# Nanobody replacements against a bacterial FeoA-like domain

The surface this nanobody covered in the models ran from the target's N-terminal loop, across neighboring β-strands, to a helix and the loops nearby. The target was a bacterial ferrous iron transporter FeoA-like domain-containing protein, and the binder was a 125-residue VHH.

Target sequence: MSSGLPIVKLGTVPIGSRLRLLGYEPTARDYKRKLLAMGLTPGVEILVKRYAPLGDPIEIEVRGFALSLRKEEANALCVSLITGEQE

Starting nanobody: QVQLVESGGGSVQAGGSLRLSCAASGNIDEILLMGWFRQGPGKEREGVASIFPEVGRTYYTDSVKGRFTISQDNAKNTIYLQMNSLKPEDTAMYFCAGARSVYGNPLNPSEYDYWGRGTQVTVSS

Predicted complex (target, then binder):
């Protein structure tokens, strides 16, 4: 079975995880323009840097820049894990 | 509301090819993921191929890998399934489906919200 890597929620993966942005969920309509302007364009790689103590906000790296996402913003992203073997 | 309409089904001999089309209309901005599913006689519906339209990322079930290709025409809000080297075991009703969101396996039918009525594919030996 060479189905690609599973779809996950950004806030559920270990620090250091690398993710690929596959698209925006319908509930993202209110956040999509802001997140695109921050560099979160479909196809981009996301590195999970840090979770705040309560899991909100989530610090990520995109295109070499650090960004902080609220939990609601993170939930708007449809992402898959990236492994070195498949990238 | 989203409507999905399949076309392109038919009968072919083993080794032949068919191309299925699925046209989406309505509130298509709600669709994150589109896919093809099939249900053979006496069997449960299974995932065949899916695509994330915004990035072109595709997924295939193992039994069709290398033989089937999912593709899209964003200008027409249409996805396709090119089916080559068809086998009798590919005989099934083929359904187009759309998902508003997905977690885990993008070939899992329970993740999909919108379904077409299906198009029959029959492969004779």
């Amino acid at each position: 079975m060479s189905s690609g890597l599973p779809i996950v929620k950004l806030g559920t993966v270990p620090i250091g995880s690398r993710l690929r942005l596959l698209g925006y969920e319908p509930t993202a309509r209110d956040y999509k323009r802001k997140l695109l302007a921050m560099g979160l364009t479909p196809g981009v790689e996301i590195l999970v840097k840090r979770y705040a103590p309560l899991g909100d906000p989530i610090e990520i790296e995109v295109r070499g820049f650090a960004l902080s996402l609220r939990k609601e913003e993170a939930n708007a992203l449809c992402v898959s894990l990236i492994t070195g073997e498949q990238e | 509301q989203v409507q999905l309409v399949e076309s392109g089904g038919g009968s072919v001999q083993a080794g032949g090819s068919l191309r299925l089309s699925c046209a989406a209309s309505g509130n298509i901005d709600e669709i994150l993921l589109m896919g093809w599913f099939r249900q053979g006689p006496g069997k449960e519906r299974e995932g065949v191929a899916s695509i994330f339209p915004e990035v072109g990322r595709t997924y295939y079930t193992d039994s069709v890998k290398g033989r089937f290709t999912i593709s899209q025409d964003n200008a027409k809000n249409t996805i396709y399934l090119q089916m080559n080297s068809l086998k009798p075991e590919d005989t099934a009703m083929y359904f187009c489906a759309g998902a508003r969101s997905v977690y885990g396996n993008p070939l899992n039918p329970s993740e999909y919200d919108y379904w077409g009525r299906g198009t029959q594919v029959t492969v004779s030996s």

All structures were computed, and each binding change reflects how a prediction rated the modelled interface, with nothing measured. Numbering runs sequentially along each chain and follows no antibody scheme. Every mutant was built from, and compared with, the best design up to then, the incumbent. Replacements were always in the binder.

## R57E/Y103V

R57E/Y103V was a better predicted binder than the start and became the incumbent. In CDR2, R57 had rested on target L22, close to the like charge of target R20. Glutamate kept the L22 contact and presumably relieved the repulsion. In CDR3, Y103 had touched target V8 and K9, while valine reached only K9. Framework D62 also lost contact with target M1. The charge argument was attractive, but neither replacement was tested alone.

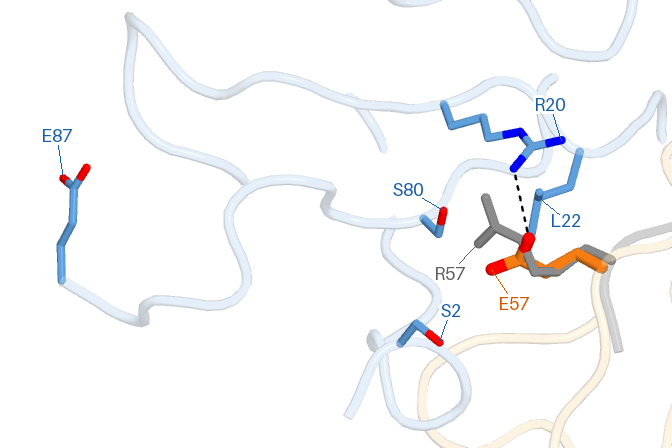
R57E near target R20, L22 and S80, with the old side chain gray, the new one orange and target residues blue. Dashes in these pictures mark polar contacts in a single prediction; the text counts only contacts that most of the models share.

## F52Y

F52Y ranked far lower and was dropped. F52, in CDR2, had lain against a hydrophobic patch formed by target I7, L22 and C78. With tyrosine, the binder could not be placed reliably. The only addition was a hydroxyl, which suggested that the patch lacked room for it or a partner to hydrogen-bond with.

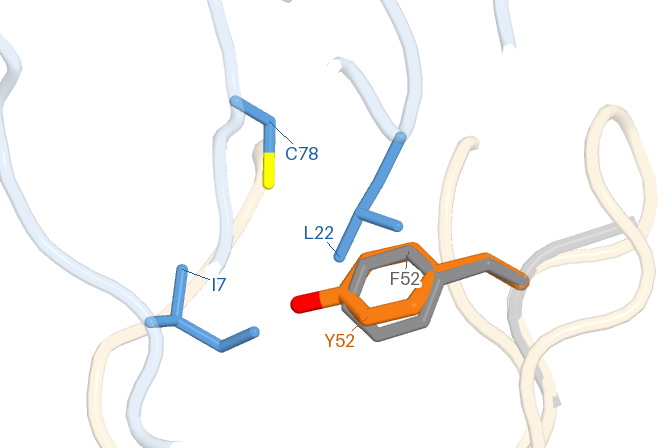
F52Y overlaid on the incumbent's pose, with target I7, L22 and C78.

## Y59W

Y59W was expected to reduce affinity and was not kept. Y59, in CDR2, had lined target S3, G4 and L5 and hydrogen-bonded to the L5 backbone. Tryptophan preserved that bond but contacted G4, I7 and L22. Binder F52 lost target I7, binder R100 lost P26, and binder L32 shifted from G23 toward E25 and P26. The larger ring may have unsettled the surrounding fit.

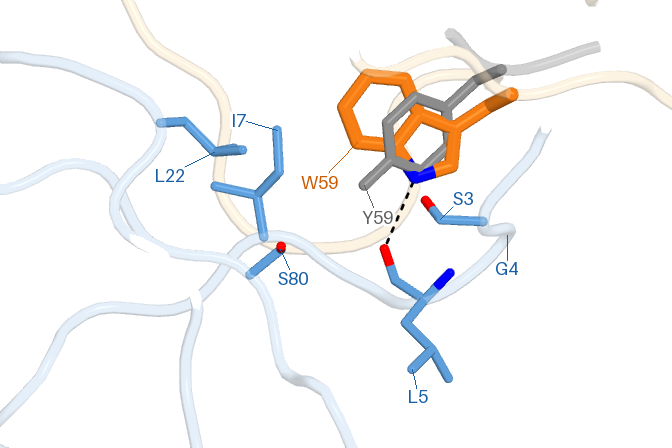
Y59W beside target G4, L5, I7 and L22.

## E30Q/E54Y

E30Q/E54Y was a much poorer predicted binder, so the incumbent stayed. E30, in CDR1, had only grazed target P26, and glutamine made no lasting contact. E54, in CDR2, had formed a salt bridge with K32 on the target's helix and touched P42. Tyrosine lay against G23 and P42 but could not supply the charge. Binder S101 and V102 also lost target E25 and I7, respectively. The missing salt bridge was a plausible cause, though it was not isolated.

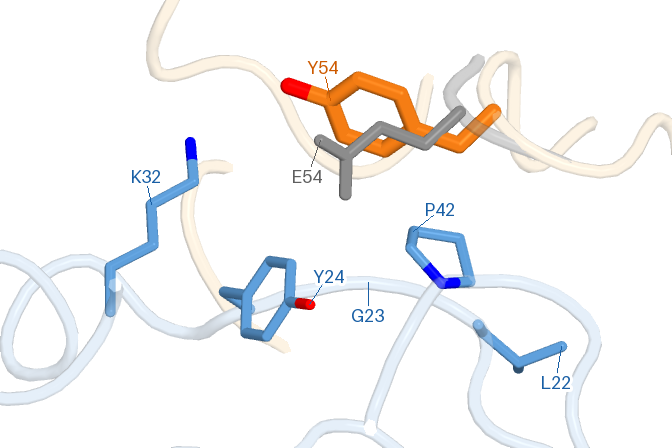
E54Y among target G23, K32 and P42.

## F52L

F52L was expected to be a far weaker binder and was set aside. Leucine left the position hydrophobic, yet no dependable complex emerged. Taken with the tyrosine result, this suggested that target I7, L22 and C78 suited the particular size and flat, nonpolar face of phenylalanine.

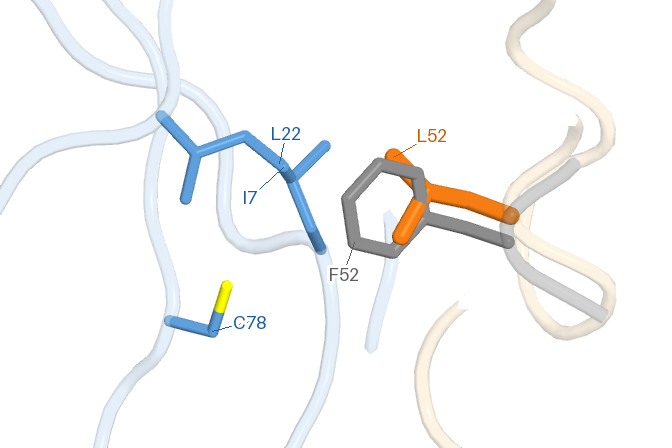
F52L with target I7, L22 and C78.

## L33V

L33V ranked far higher and took over as the incumbent. Neither leucine nor valine at this CDR1 position held a contact with the target, and the gains appeared elsewhere. Binder E54 now touched target G23 and hydrogen-bonded to the Y24 backbone, while binder S101 gained a hydrogen bond to target E25. The smaller, β-branched side chain may have let the binding loops settle differently, an indirect effect that the contacts could not confirm.

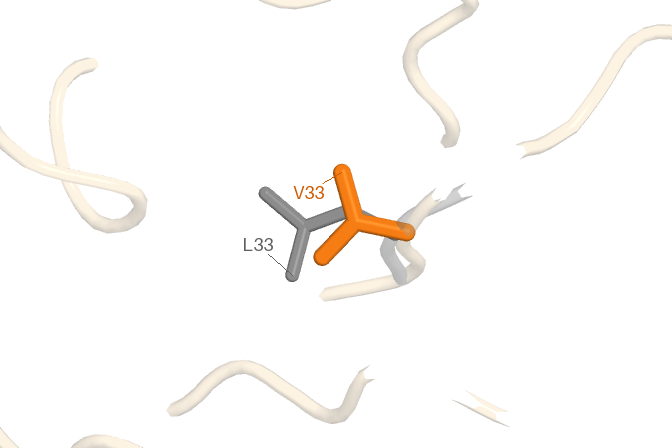
L33V, with no target residue near enough to be drawn.

## E54G/R100K

E54G/R100K was expected to reduce affinity sharply and was discarded. Glycine gave up E54's salt bridge to target K32, its hydrogen bond to the Y24 backbone and its G23 contact, and only brushed P42. In CDR3, lysine touched target P26 as arginine had. Position 54 was therefore the likelier culprit, although both replacements came together.

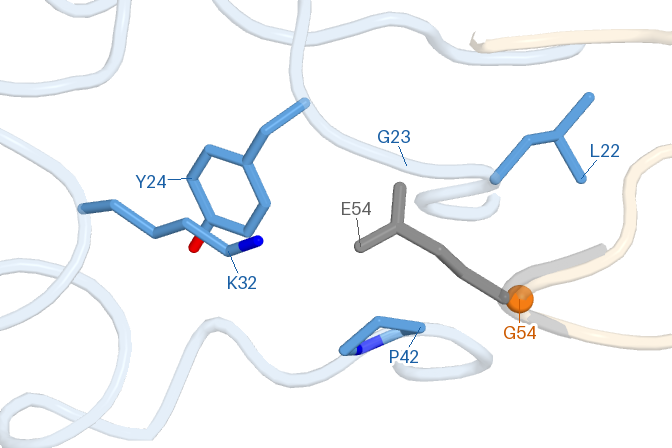
E54G near target G23, Y24, K32 and P42.

## Y59W with V33 in place

Y59W, now on the V33 background, was again a poorer predicted binder and was dropped. Tryptophan kept the hydrogen bond to target L5 and spread onto I7, L22 and S80, and binder E57 gained packing against target R20. However, binder E54 lost target G23 and its bond to Y24. The wider footprint seemed to come at the expense of the fit elsewhere in CDR2.

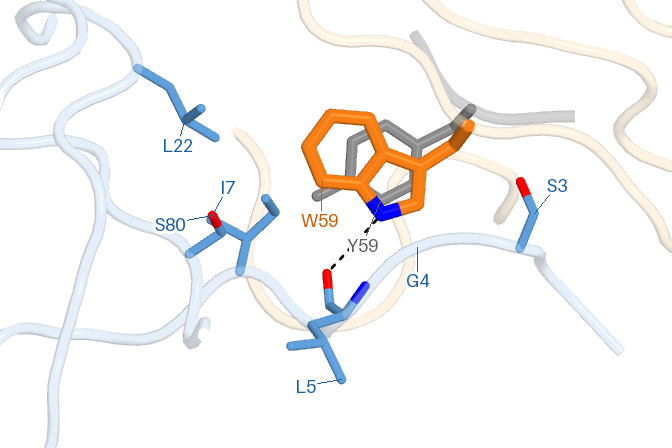
Y59W with target G4, L5, I7, L22 and S80.

## Y59R

Y59R ranked about level with the incumbent, which stayed in place. Arginine gave up tyrosine's packing against target L5 but still touched G4 and hydrogen-bonded to the L5 backbone. An aromatic ring was apparently dispensable here, given another long side chain able to reach that backbone.

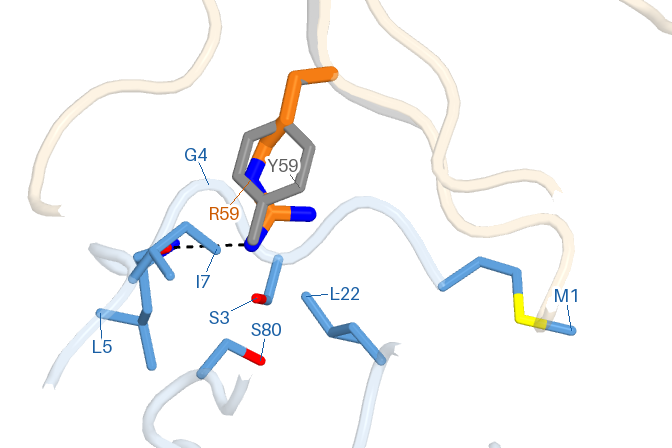
Y59R beside target S3, G4 and L5.

## E57R/V103E

E57R/V103E was expected to be a much weaker binder and was not retained. In the incumbent, E57 had formed a salt bridge with target R20 and rested on L22. Arginine paired with target E87 instead and brought back the like charge beside R20. At position 103, glutamate only skimmed target I7 and K9, forming no salt bridge with the lysine that valine had touched. Binder F52 lost target C78, and binder E54 lost G23 and Y24. Renewed repulsion fitted the result, but V103E could also have contributed.

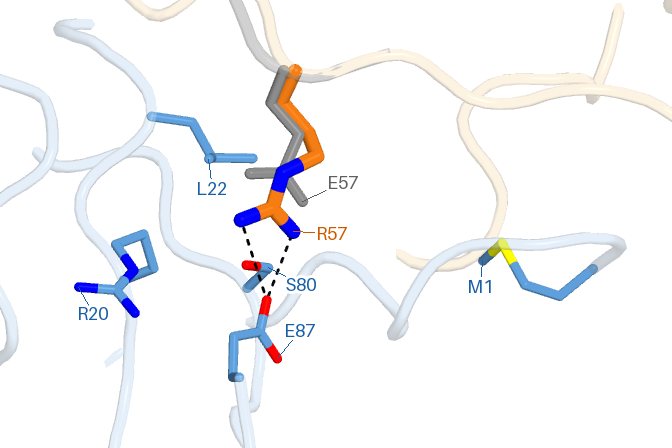
E57R with target R20, L22 and E87.

## T58L/S101G

T58L/S101G ranked lower, leaving the incumbent unchanged. T58, in CDR2, had made only glancing contact with target S3, and leucine held none. In CDR3, glycine removed the hydroxyl of S101, and the hydrogen bond to target E25 disappeared. Binder E54 also slipped from target G23 and Y24. The lost serine bond offered one explanation, though the two replacements were not separated.

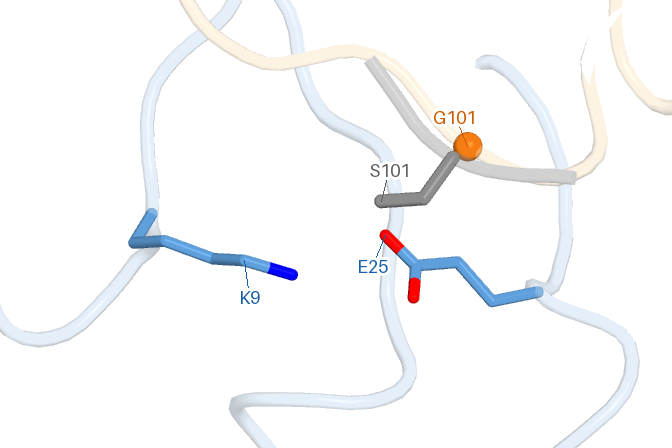
S101G near target K9 and E25.

## F52W/Y59T

F52W/Y59T was a far poorer predicted binder and was rejected. It gave no trustworthy arrangement from which to read contacts. Tryptophan may have been too bulky for the target's I7, L22 and C78 patch, and threonine too short to reach the L5 backbone. Either could have been responsible.

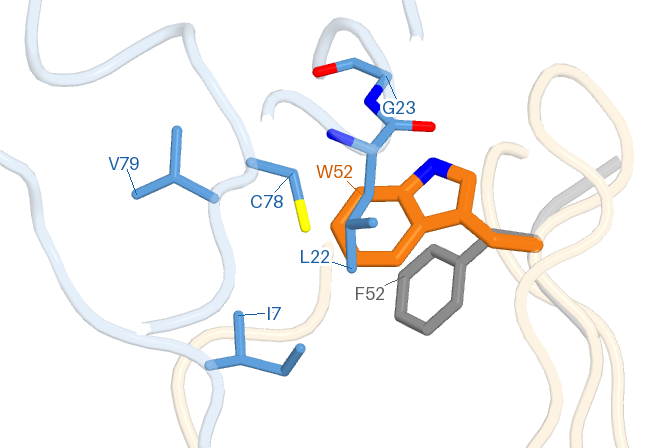
F52W laid onto the incumbent's pose, with target I7, L22, G23 and C78.

## L32W/V55S

L32W/V55S was expected to reduce affinity greatly and was not carried forward. L32, in CDR1, had sat against target G23 and C78, while V55, in CDR2, had covered target L22 and P42. The mutant's position on the target was uncertain. Tryptophan might have crowded a close approach to the strands, while serine would have offered less nonpolar surface to a leucine and a proline.

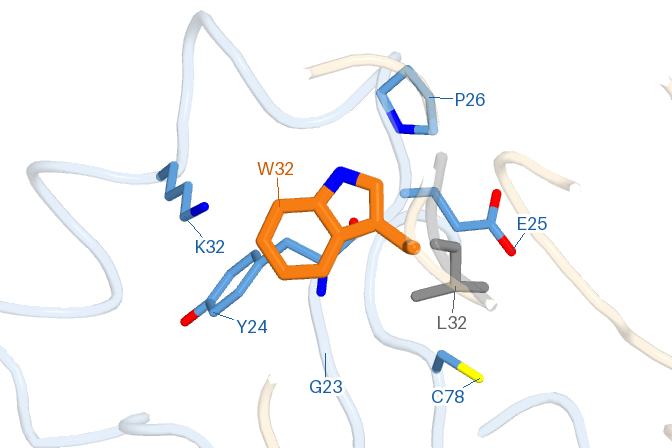
L32W superimposed on the incumbent's pose, near target G23, E25, P26 and C78.

## Y59M/S101H

Y59M/S101H ranked much lower and was dropped. No reliable binding mode was found, so any reason was chemical inference. Methionine lacked a side-chain donor for the target's L5 backbone, and histidine was considerably larger than the serine that had bonded to target E25. The pair altered hydrogen bonding in both CDR2 and CDR3 at once.

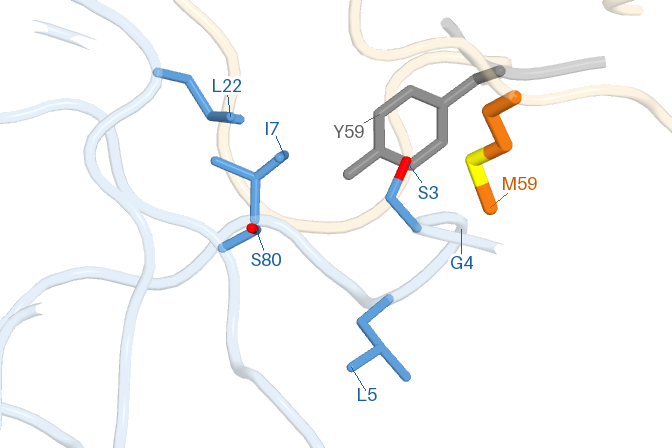
Y59M near target G4, L5 and I7.

## V102Y

V102Y was expected to be a far weaker binder, and valine was kept. V102, in CDR3, had nestled against target I7, whereas tyrosine made only marginal contacts with I7, E25 and C78. The neighboring binder S101 lost its hydrogen bond to E25, and binder E54 lost target G23. This single replacement suggested that a compact hydrophobic side chain seated the loop better than a large ring.

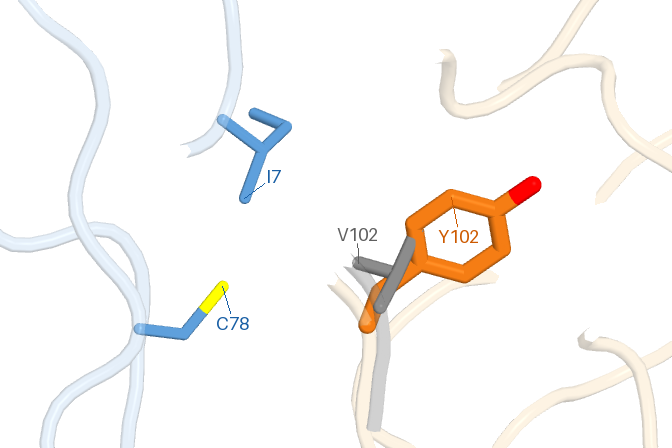
V102Y with target I7 and C78.

## Y59S

Y59S was a poorer predicted binder and did not displace the incumbent. Serine hardly reached target S3 and G4 and made no hydrogen bond to L5, while binder E54 lost target G23. Serine offered a hydroxyl, as tyrosine did, but probably on too short a side chain to span the gap.

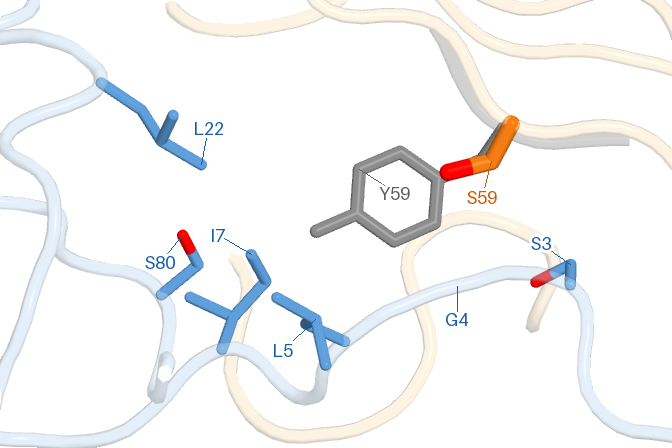
Y59S beside target S3, G4 and L5.

## E30S/L32F

E30S/L32F ranked far lower and was discarded. In the incumbent, E30 had formed a salt bridge with R29 on the target's helix, and L32 had touched target G23 and C78. The mutant yielded no convincing placement. Loss of the charge pair, crowding by phenylalanine, or both could have explained it.

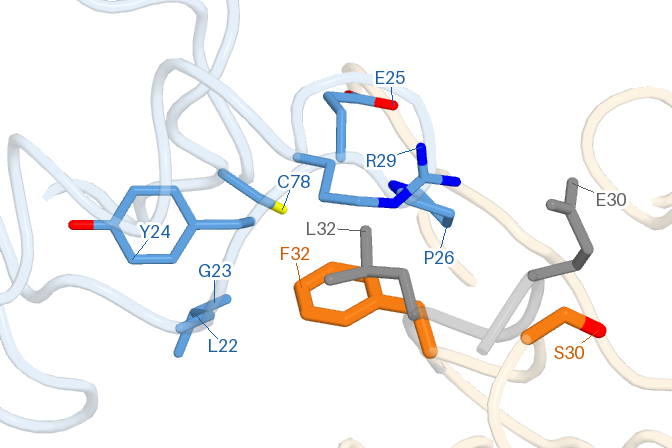
L32F and E30S with target G23, P26, R29 and C78.

## What the predictions favored for this target

The best design overall carried L33V/R57E/Y103V. It was a far better predicted binder than the start, with a confidently modelled interface.

Final nanobody: QVQLVESGGGSVQAGGSLRLSCAASGNIDEILVMGWFRQGPGKEREGVASIFPEVGETYYTDSVKGRFTISQDNAKNTIYLQMNSLKPEDTAMYFCAGARSVVGNPLNPSEYDYWGRGTQVTVSS

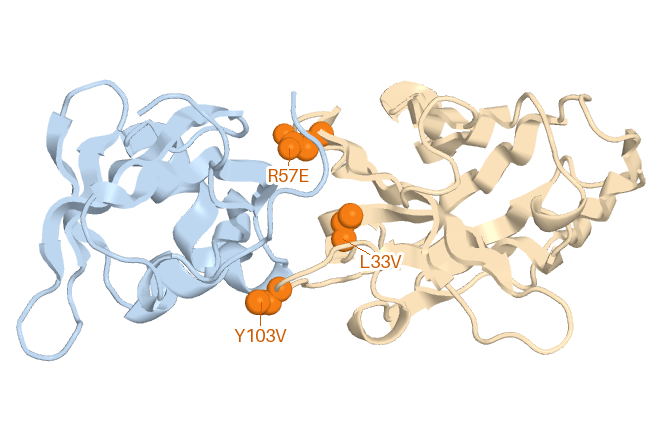
The whole final complex, with the target pale blue, the binder pale orange and the side chains that differed from the start as orange spheres.

At the center, the predictions favored binder F52 on target I7, L22 and C78, flanked by modestly sized hydrophobic residues: L32 on G23 and C78, V55 on L22 and P42, and V102 on I7. In CDR3, binder P106 also rested on target I7, and G104 bonded to it backbone to backbone. Valine was preferred over leucine at binder position 33, away from direct contact.

Around that center, the favored design set acidic side chains against the target's basic ones: binder E54 with K32, E57 with R20, and E30 with R29. Binder S101 supplied a small hydrogen-bonding group for target E25. Support for these four choices came from paired replacements, so it was less direct. Position 59 did best with tyrosine or arginine, both able to reach the target's L5 backbone.

The predictions argued most clearly against tyrosine or leucine at binder position 52, tyrosine at 102, and tryptophan or serine at 59. More tentatively, they argued against aromatic bulk at 32, losing the acid at 54, and placing a positive charge opposite target R20.